Mutating a nanobody against a cupin type-2 domain-containing protein

Target, a cupin type-2 domain-containing protein: MVRRHVISQTEHAVVTGWHVLPGQGLEPHRHPEGQDTWVVLAGEADYLMGGGKSRKIKTGDIAIATTGQVHGARNTGTSPFIFVSTVTPADAGVEPGEN

Starting nanobody, numbered sequentially rather than by an antibody scheme: QVQLQESGGGLVQAGGSLRLSCAASGGTVSNLNMAWFRQAPGKAREFAAGISGGSGRTDYEDSVKGRFTISRDNAKNTMYLQMNSLKPEDTAVYYCAATDYYTGGALGLSFFYDYWGKGTQVTVSS

Folding the sequences together gives this model.
């Protein structure tokens, strides 16, 4: 199970640190009323984009899921994948993504 | 610190019924978003049923709709899953999960749940 640490929550944004061990991931999901910006701090993972599409993301990368875009992650590597997520606005909502 | 303990699992014939219980301590079931997830052998863990804190809105995975009912008893601080018309494909370890974090109505996303039970085995024989 992934570890989640809320760093800050205001009406403008929720900033969350995520720690994803090898073999773990975040299910595909989307924000119907906002967007989610990930900044990768360590490791690498498959960034899931829905429809069976994915790409590698790694330390230093920034990935942005805009309104309604499906996103998720799977750590297929051998080290922890760590990123900071900023969801804007805080009440952006969240829904399961279709694959 | 919320702690969750599942019970009520076992072996049952197809078409039978079981009721799973999730007893909570260190938190109040009426204030928590809670869910049942299940994991069959060789498969990823999947959402089965969820109930929101406060309003008690429920949601179900399509394959269990009409057969499973999630509920809570606030006096006993316990969540339940009534499982009717059981099928062999319902065989799995069932996990109780909870969070006081706002999920935005997405009860089925496992990464939002902070508290997990150890699981109870349900086996449905044909």
């Amino acid at each position: 199970m992934v570890r989640r640490h809320v760093i800050s929550q205001t009406e403008h944004a929720v900033v969350t640190g995520w720690h994803v061990l090898p073999g773990q991931g975040l299910e595909p999901h989307r924000h119907p009323e906002g967007q989610d910006t990930w900044v990768v701090l360590a490791g690498e993972a498959d960034y899931l984009m829905g429809g069976g599409k994915s790409r590698k993301i790694k330390t230093g990368d920034i990935a942005i899921a805009t309104t309604g875009q499906v996103h998720g992650a799977r750590n297929t590597g051998t080290s922890p994948f760590i990123f900071v997520s900023t969801v804007t606005p805080a009440d952006a909502g969240v829904e399961p993504g279709e694959n | 610190q919320v702690q969750l303990q599942e019970s009520g699992g076992g072996l049952v014939q197809a078409g039978g019924s079981l009721r799973l219980s999730c007893a909570a301590s260190g938190g109040t079931v009426s204030n928590l978003n809670m869910a049942w997830f299940r994991q069959a052998p060789g498969k990823a863990r999947e959402f089965a049923a969820g109930i929101s804190g406060g309003s008690g809105r429920t949601d179900y995975e399509d394959s269990v709709k009409g057969r499973f009912t999630i509920s809570r008893d606030n006096a006993k601080n316990t969540m339940y899953l009534q499982m009717n018309s059981l099928k062999p494909e319902d065989t799995a370890v069932y996990y109780c999960a909870a969070t006081d974090y706002y999920t935005g109505g997405a009860l089925g996303l496992s990464f939002f749940y902070d508290y997990w039970g150890k699981g109870t085995q349900v086996t449905v024989s044909s």

Nothing here is measured; every structure and outcome is a computed prediction.

1. Problem: The binder's Phe112, in CDR3, rests against target Val94 and makes a backbone hydrogen bond with target Arg4. Is the F112M mutant predicted to bind more tightly than the starting baseline? Solution: No, predicted binding is essentially unchanged, and the baseline stays. Met112 keeps the hydrogen bond but gives up Val94, which suggests that the aromatic ring is dispensable.

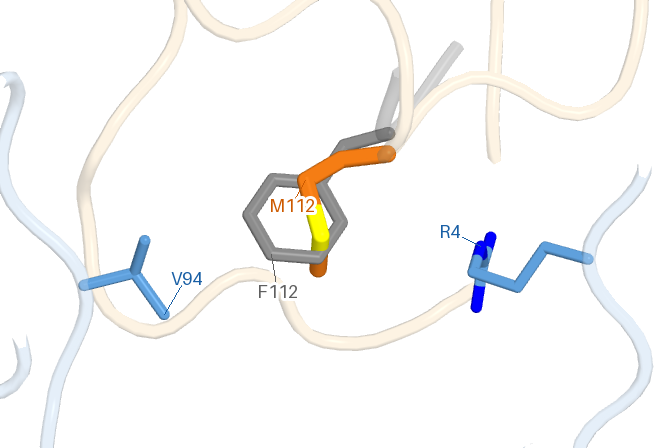
F112M beside target Arg4 and Val94, with the old side chain gray, the new one orange and target residues blue. Throughout, dashed lines are the polar contacts of just the one model drawn; a bond that most other predictions lack is treated as absent in the text.

2. Problem: Tyr101 in CDR3 lies against target Arg4 and Val6. Weaker or stronger in the model: the binder with Y101R? Solution: Weaker. Arg101 still touches Arg4 but loses Val6. Binder Phe112 gains contact with Arg4, while binder Phe111 loses its backbone hydrogen bond to it. Bringing positive charges together, with less nonpolar contact, is the likely cost.

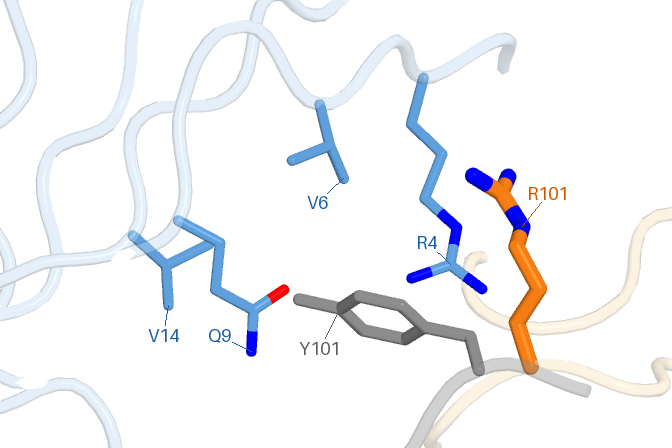
Y101R with target Arg4, Val6, Gln9 and Val14.

3. Problem: Ala106 in CDR3 sits against target Val94, Glu95 and Pro96. Would A106G be expected to give a better binder than the baseline? Solution: No, an equivalent one is predicted, so the baseline stays. Gly106 only grazes Val94 and Pro96, while binder Gly105 gains a backbone-to-backbone hydrogen bond with Val94. The new bond may offset the lost methyl contacts.

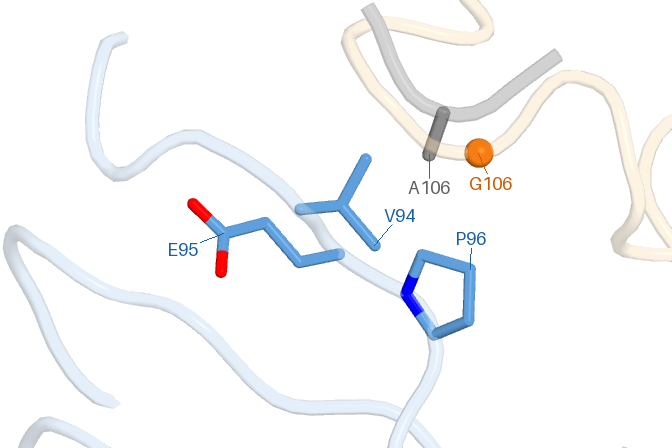
A106G with target Val94, Glu95 and Pro96.

4. Problem: In CDR3, Tyr101 contacts target Arg4 and Val6, and Ser110 is hydrogen-bonded to target Glu27, partly through backbone. Is Y101I/S110A predicted to strengthen or weaken binding? Solution: It is predicted to weaken it greatly. The model cannot place this mutant reliably, so its contacts are unknown. Losing the tyrosine ring, the serine hydroxyl or both could be responsible.

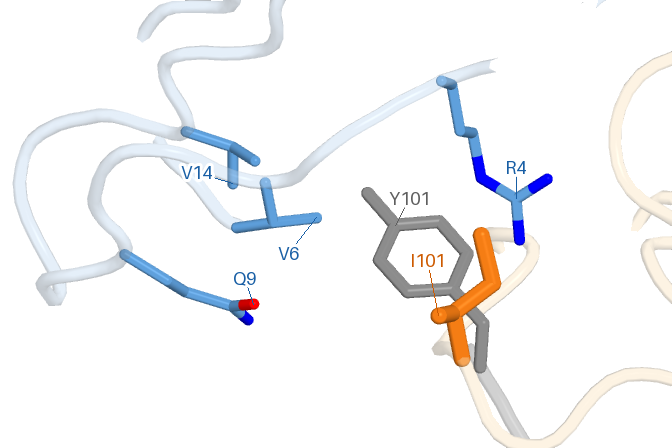
Y101I with target Arg4, Val6, Gln9 and Val14.

5. Problem: In CDR3, Gly104 just brushes target Val94, while Phe111 nestles against target Trp18, Leu26, Glu27 and His29. Is G104M/F111L predicted to bind more tightly than the baseline? Solution: No; predicted binding is far weaker, and no dependable binding position emerges. Leucine may be a poor substitute for a flat ring among these residues, but replacing a flexible glycine could also disturb the loop.

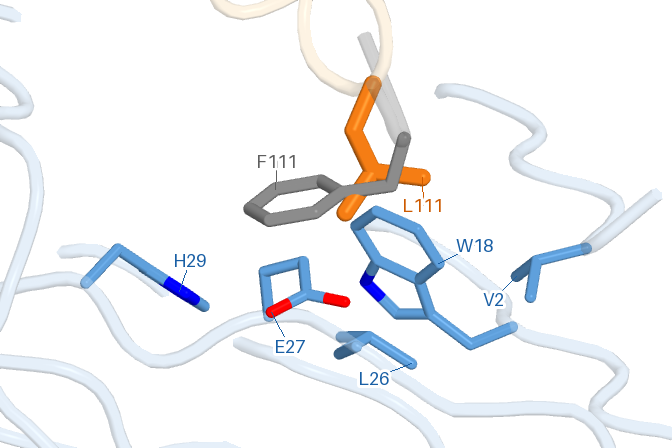
F111L with target Val2, Trp18, Leu26, Glu27 and His29.

6. Problem: Tyr102 in CDR3 has no lasting contact with the target. Weaker or stronger in the model: the binder with Y102D? Solution: Stronger, and Y102D joins the baseline. Asp102 makes no consistent contact either, so the contacts do not explain the gain. An effect on loop shape or overall charge is possible.

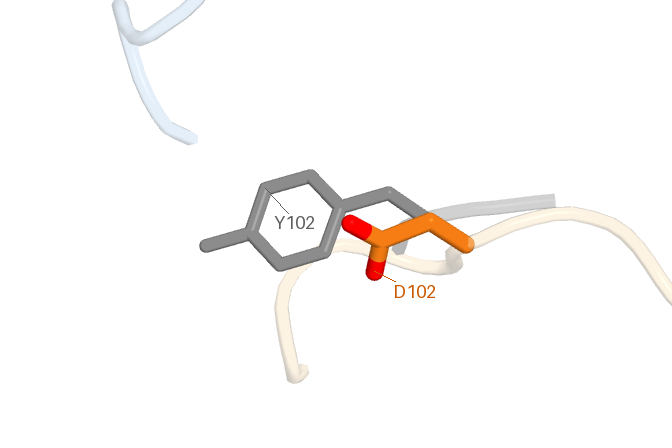
Y102D, with no target residue close enough to draw.

7. Problem: With Asp102 in place, Ala106 in CDR3 leans on target Val94. Would A106G be expected to give a better binder than this baseline? Solution: Yes, a better one is predicted, and A106G is carried forward. Again Gly106 only skims Val94 and Pro96, and binder Gly105 gains a main-chain hydrogen bond with Val94. Removing the methyl may let the backbones meet. The same mutation is neutral in mutant 3, so its value appears to depend on Asp102, perhaps because alanine now has less packing to give up.

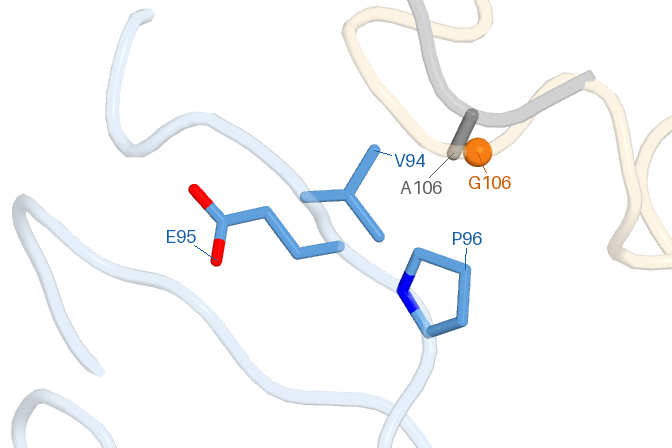
A106G with target Val94, Glu95 and Pro96.

8. Problem: Phe111 in CDR3 fits against target Trp18, Leu26, Glu27 and His29. Is F111Y predicted to strengthen or weaken binding? Solution: It is predicted to weaken it sharply, leaving no trustworthy placement on the target. Tyrosine adds only a hydroxyl, so this site probably lacks either the room or a hydrogen-bond partner for a polar group at the ring's tip.

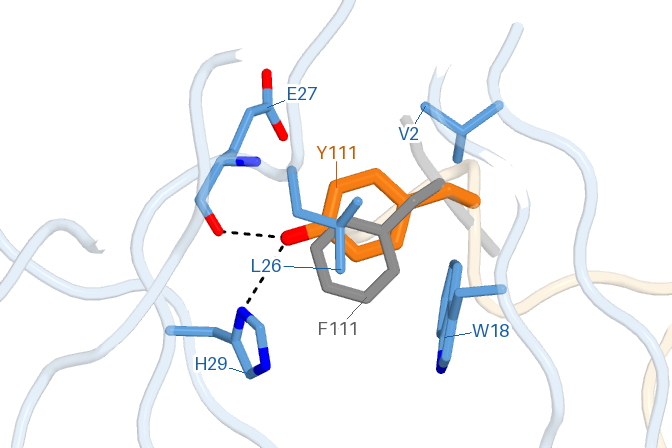
F111Y with target Val2, Trp18, Leu26, Glu27 and His29.

9. Problem: Ser30 in CDR1 makes no regular target contact; Phe112 in CDR3 touches target Val94 and has a backbone hydrogen bond with target Arg4. Is S30R/F112M predicted to bind more tightly than the baseline? Solution: Yes, tighter binding is predicted, and both mutations are kept. Arg30 finds no steady partner, and Met112 retains the Arg4 bond without the Val94 contact. Binder Thr99 gains a hydrogen bond to Arg4, and binder Gly106 a backbone-to-backbone bond with Val94. Flexible methionine may let the loop settle, but F112M alone is neutral in the starting design, so neither mutation can take sole credit.

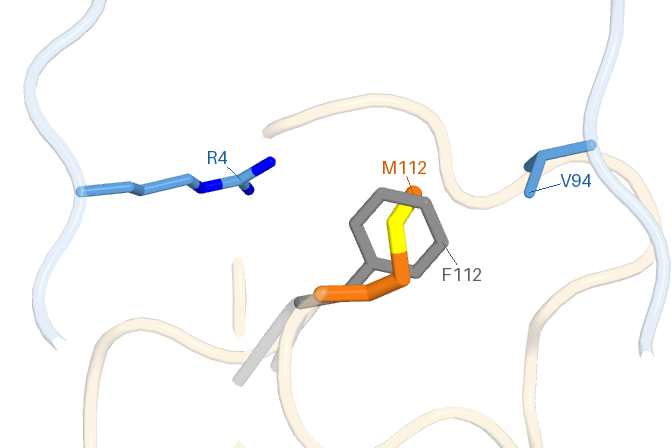
F112M with target Arg4 and Val94.

10. Problem: Thr28 in CDR1 has no stable target contact, while Tyr101 in CDR3 meets target Arg4 and Val6. Weaker or stronger in the model: the binder with T28S/Y101P? Solution: Much weaker. Neither new residue engages the target steadily, and binder Thr99 loses its bond to Arg4. Proline, which removes the aromatic ring and constrains the backbone, is the likelier cause, though it is not tested alone.

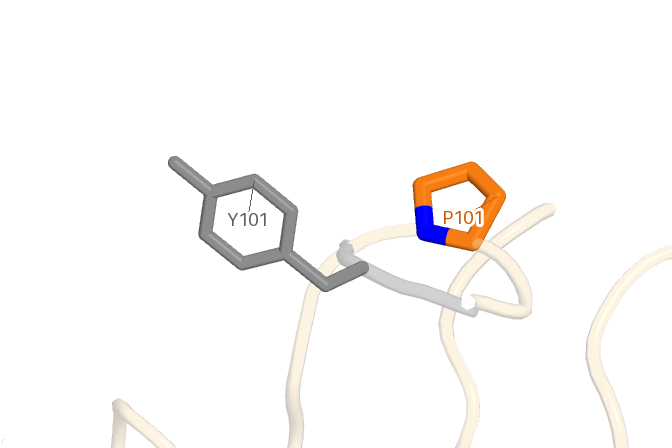
Y101P, with the old binder laid onto the new pose and no target residue close enough to draw.

11. Problem: In CDR3, Gly104 lightly touches target Val94, and Leu109 presses on target His29 and Pro96. Would G104T/L109M be expected to give a better binder? Solution: No, a far worse one is predicted. Thr104 holds no regular contact, and Met109 leaves His29 to lie along target Val94, Glu95 and Pro96. The binder also loses Thr99's bond to target Arg4, Tyr101's contact with target Val6 and Gly106's bond to Val94. Such scattered losses suggest a shifted loop, which either mutation might cause.

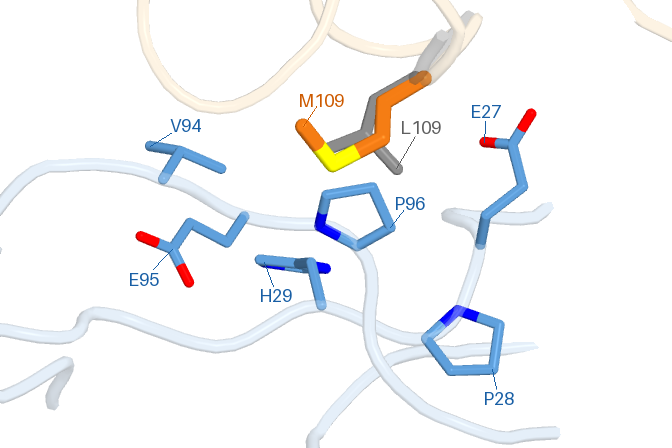
L109M with target Glu27 to His29 and Val94 to Pro96.

12. Problem: In CDR3, Gly106 shares a main-chain hydrogen bond with target Val94, and Leu109 spans target His29 and Pro96. Is G106I/L109I predicted to strengthen or weaken binding? Solution: It is predicted to weaken it severely, and the modelled complex is too uncertain to show contacts. Isoleucine branches close to the backbone and could crowd the loop at either position.

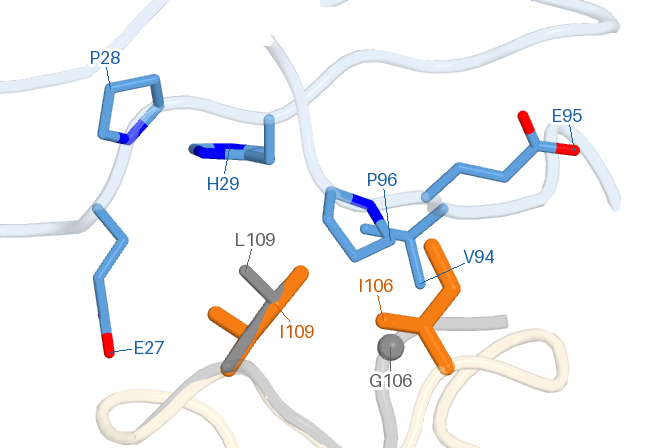
G106I/L109I laid onto the earlier design's pose, with target Glu27 to His29 and Val94 to Pro96.

13. Problem: In CDR3, Thr99 hydrogen-bonds to target Arg4, and Gly105 bonds backbone to backbone with target Val94. Is T99Q/G105V predicted to bind more tightly than the baseline? Solution: No; predicted binding is much weaker. Gln99 has no stable partner, Val105 touches Val94 in place of the hydrogen bond, and binder Tyr101 comes away from target Arg4 and Val6. Extra bulk at either position may displace the loop.

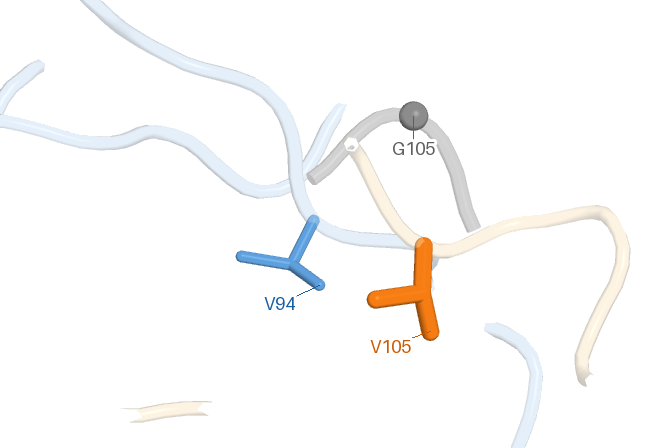
G105V with target Val94.

14. Problem: Thr103 in CDR3 makes only glancing contact with target Val94. Weaker or stronger in the model: the binder with T103I? Solution: Neither, and the baseline stays. Ile103 touches Val94 just as faintly, so the added nonpolar surface probably has little to bury itself against.

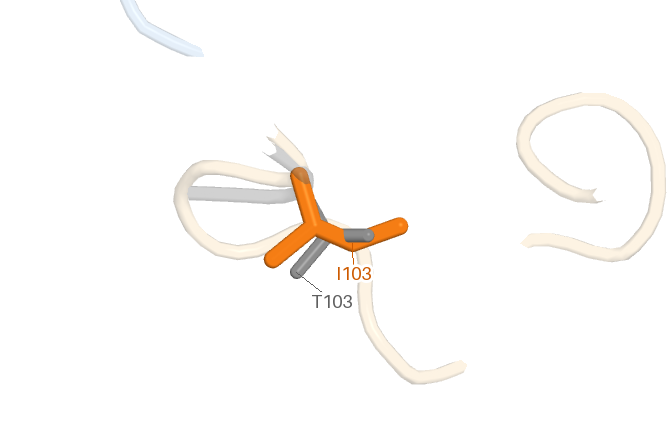
T103I, with no target residue close enough to draw.

15. Problem: Thr99 in CDR3 forms a hydrogen bond with target Arg4. Would T99A be expected to give a better binder? Solution: No, a much worse one is predicted. Ala99 has no hydroxyl and no lasting target contact. This lone mutation suggests that the bond matters in the current baseline, although threonine may also support the base of the loop.

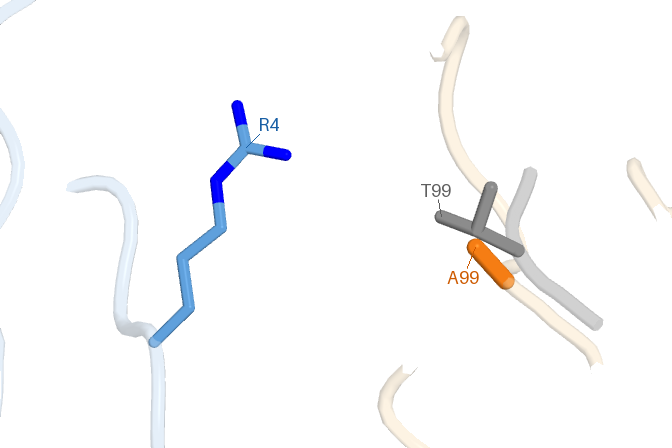
T99A with target Arg4.

16. Problem: Asn31 in CDR1 does not consistently touch the target. Is N31R predicted to strengthen or weaken binding? Solution: Neither; predicted binding stays about the same, and the mutation is not kept. Arg31 also lacks a steady contact, so its added length and charge apparently go unused.

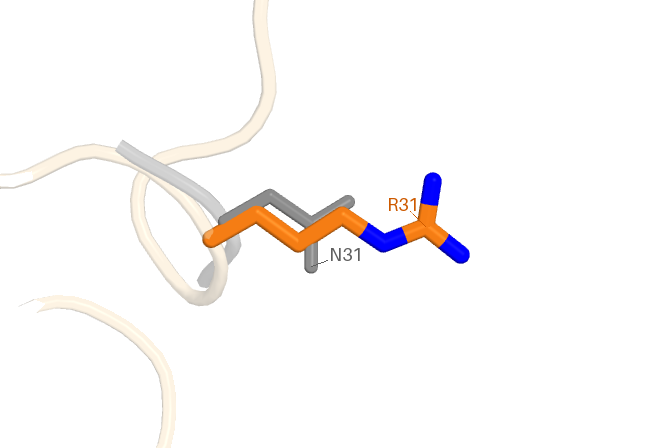
N31R, with no target residue close enough to draw.

17. Problem: The backbone of Gly106 in CDR3 hydrogen-bonds to that of target Val94. Is G106T predicted to bind more tightly than the baseline? Solution: No; predicted binding is weaker. Thr106 rests on target Pro96 but loses the bond to Val94. A side chain here probably holds the backbones apart, and the new packing does not seem to compensate.

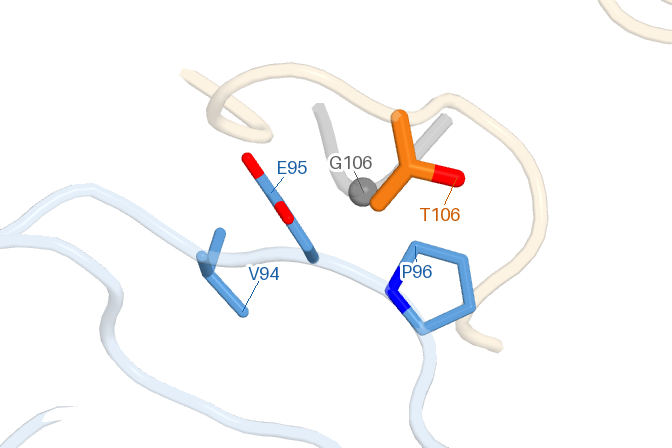
G106T with target Val94, Glu95 and Pro96.

18. Problem: Tyr101 in CDR3 covers target Arg4 and Val6. Weaker or stronger in the model: the binder with Y101S? Solution: Weaker. Ser101 keeps no regular target contact. Binder Thr99 and Gly106 lose their bonds to target Arg4 and Val94, respectively, and binder Phe111 loses contact with target Glu27. The large ring probably both supplies packing and steadies the rest of CDR3.

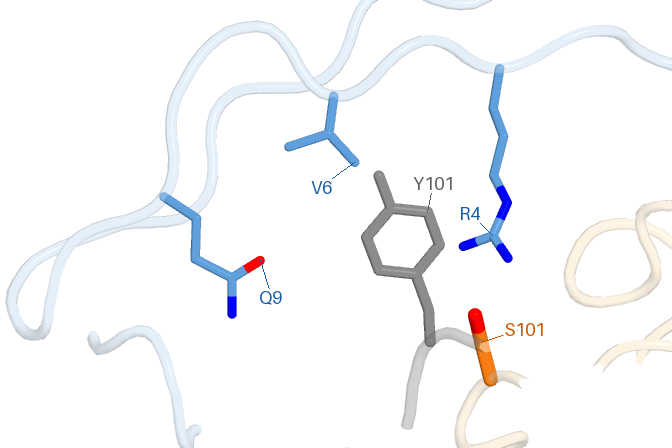
Y101S with target Arg4, Val6 and Gln9.

The best design is mutant 9, which carries S30R/Y102D/A106G/F112M relative to the start. It is predicted to bind far better than the starting nanobody, and its interface is modelled with confidence.

Final sequence: QVQLQESGGGLVQAGGSLRLSCAASGGTVRNLNMAWFRQAPGKAREFAAGISGGSGRTDYEDSVKGRFTISRDNAKNTMYLQMNSLKPEDTAVYYCAATDYDTGGGLGLSFMYDYWGKGTQVTVSS

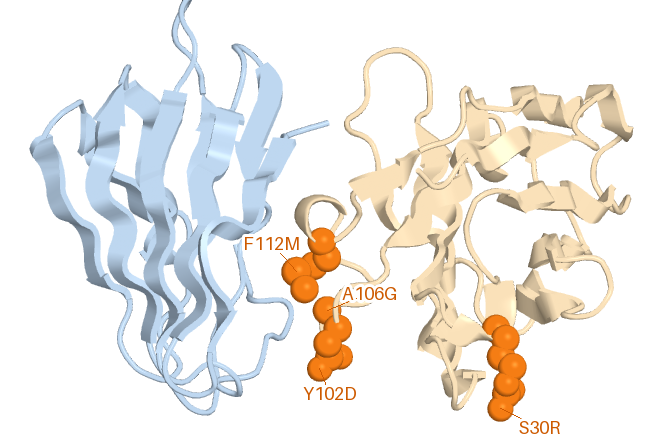
The whole final complex, with the target pale blue, the binder pale orange and side chains that differ from the start as orange spheres.

The predictions favor a binder whose CDR3 carries most of the interface. Target Arg4, on a strand, is met by a hydrogen bond from binder Thr99, a salt bridge from Asp114, a backbone bond from Met112 and the ring of Tyr101, which also covers target Val6. At the target loop around Val94, they favor glycines at binder positions 105 and 106, which allow backbone pairing. Binder Phe111 supplies a plain aromatic ring against target Trp18, Leu26, Glu27 and His29, while binder Ser110 bonds to Glu27 and Leu109 bridges His29 and target Pro96. Framework Arg45 and Trp116 touch target Met1.

The evidence is most direct for binder positions 99, 101, 106 and 111. Positions 104, 105, 109 and 110 change only in double mutants, and 45, 114 and 116 are untested. Asp102 is favored without a steady contact, Arg30 and Met112 help as a pair, and positions 31 and 103 tolerate the substitutions tried.

In the binder, the predictions argue against arginine or serine in place of Tyr101, alanine at 99, a hydroxyl on the ring at 111 and a branched side chain at 106.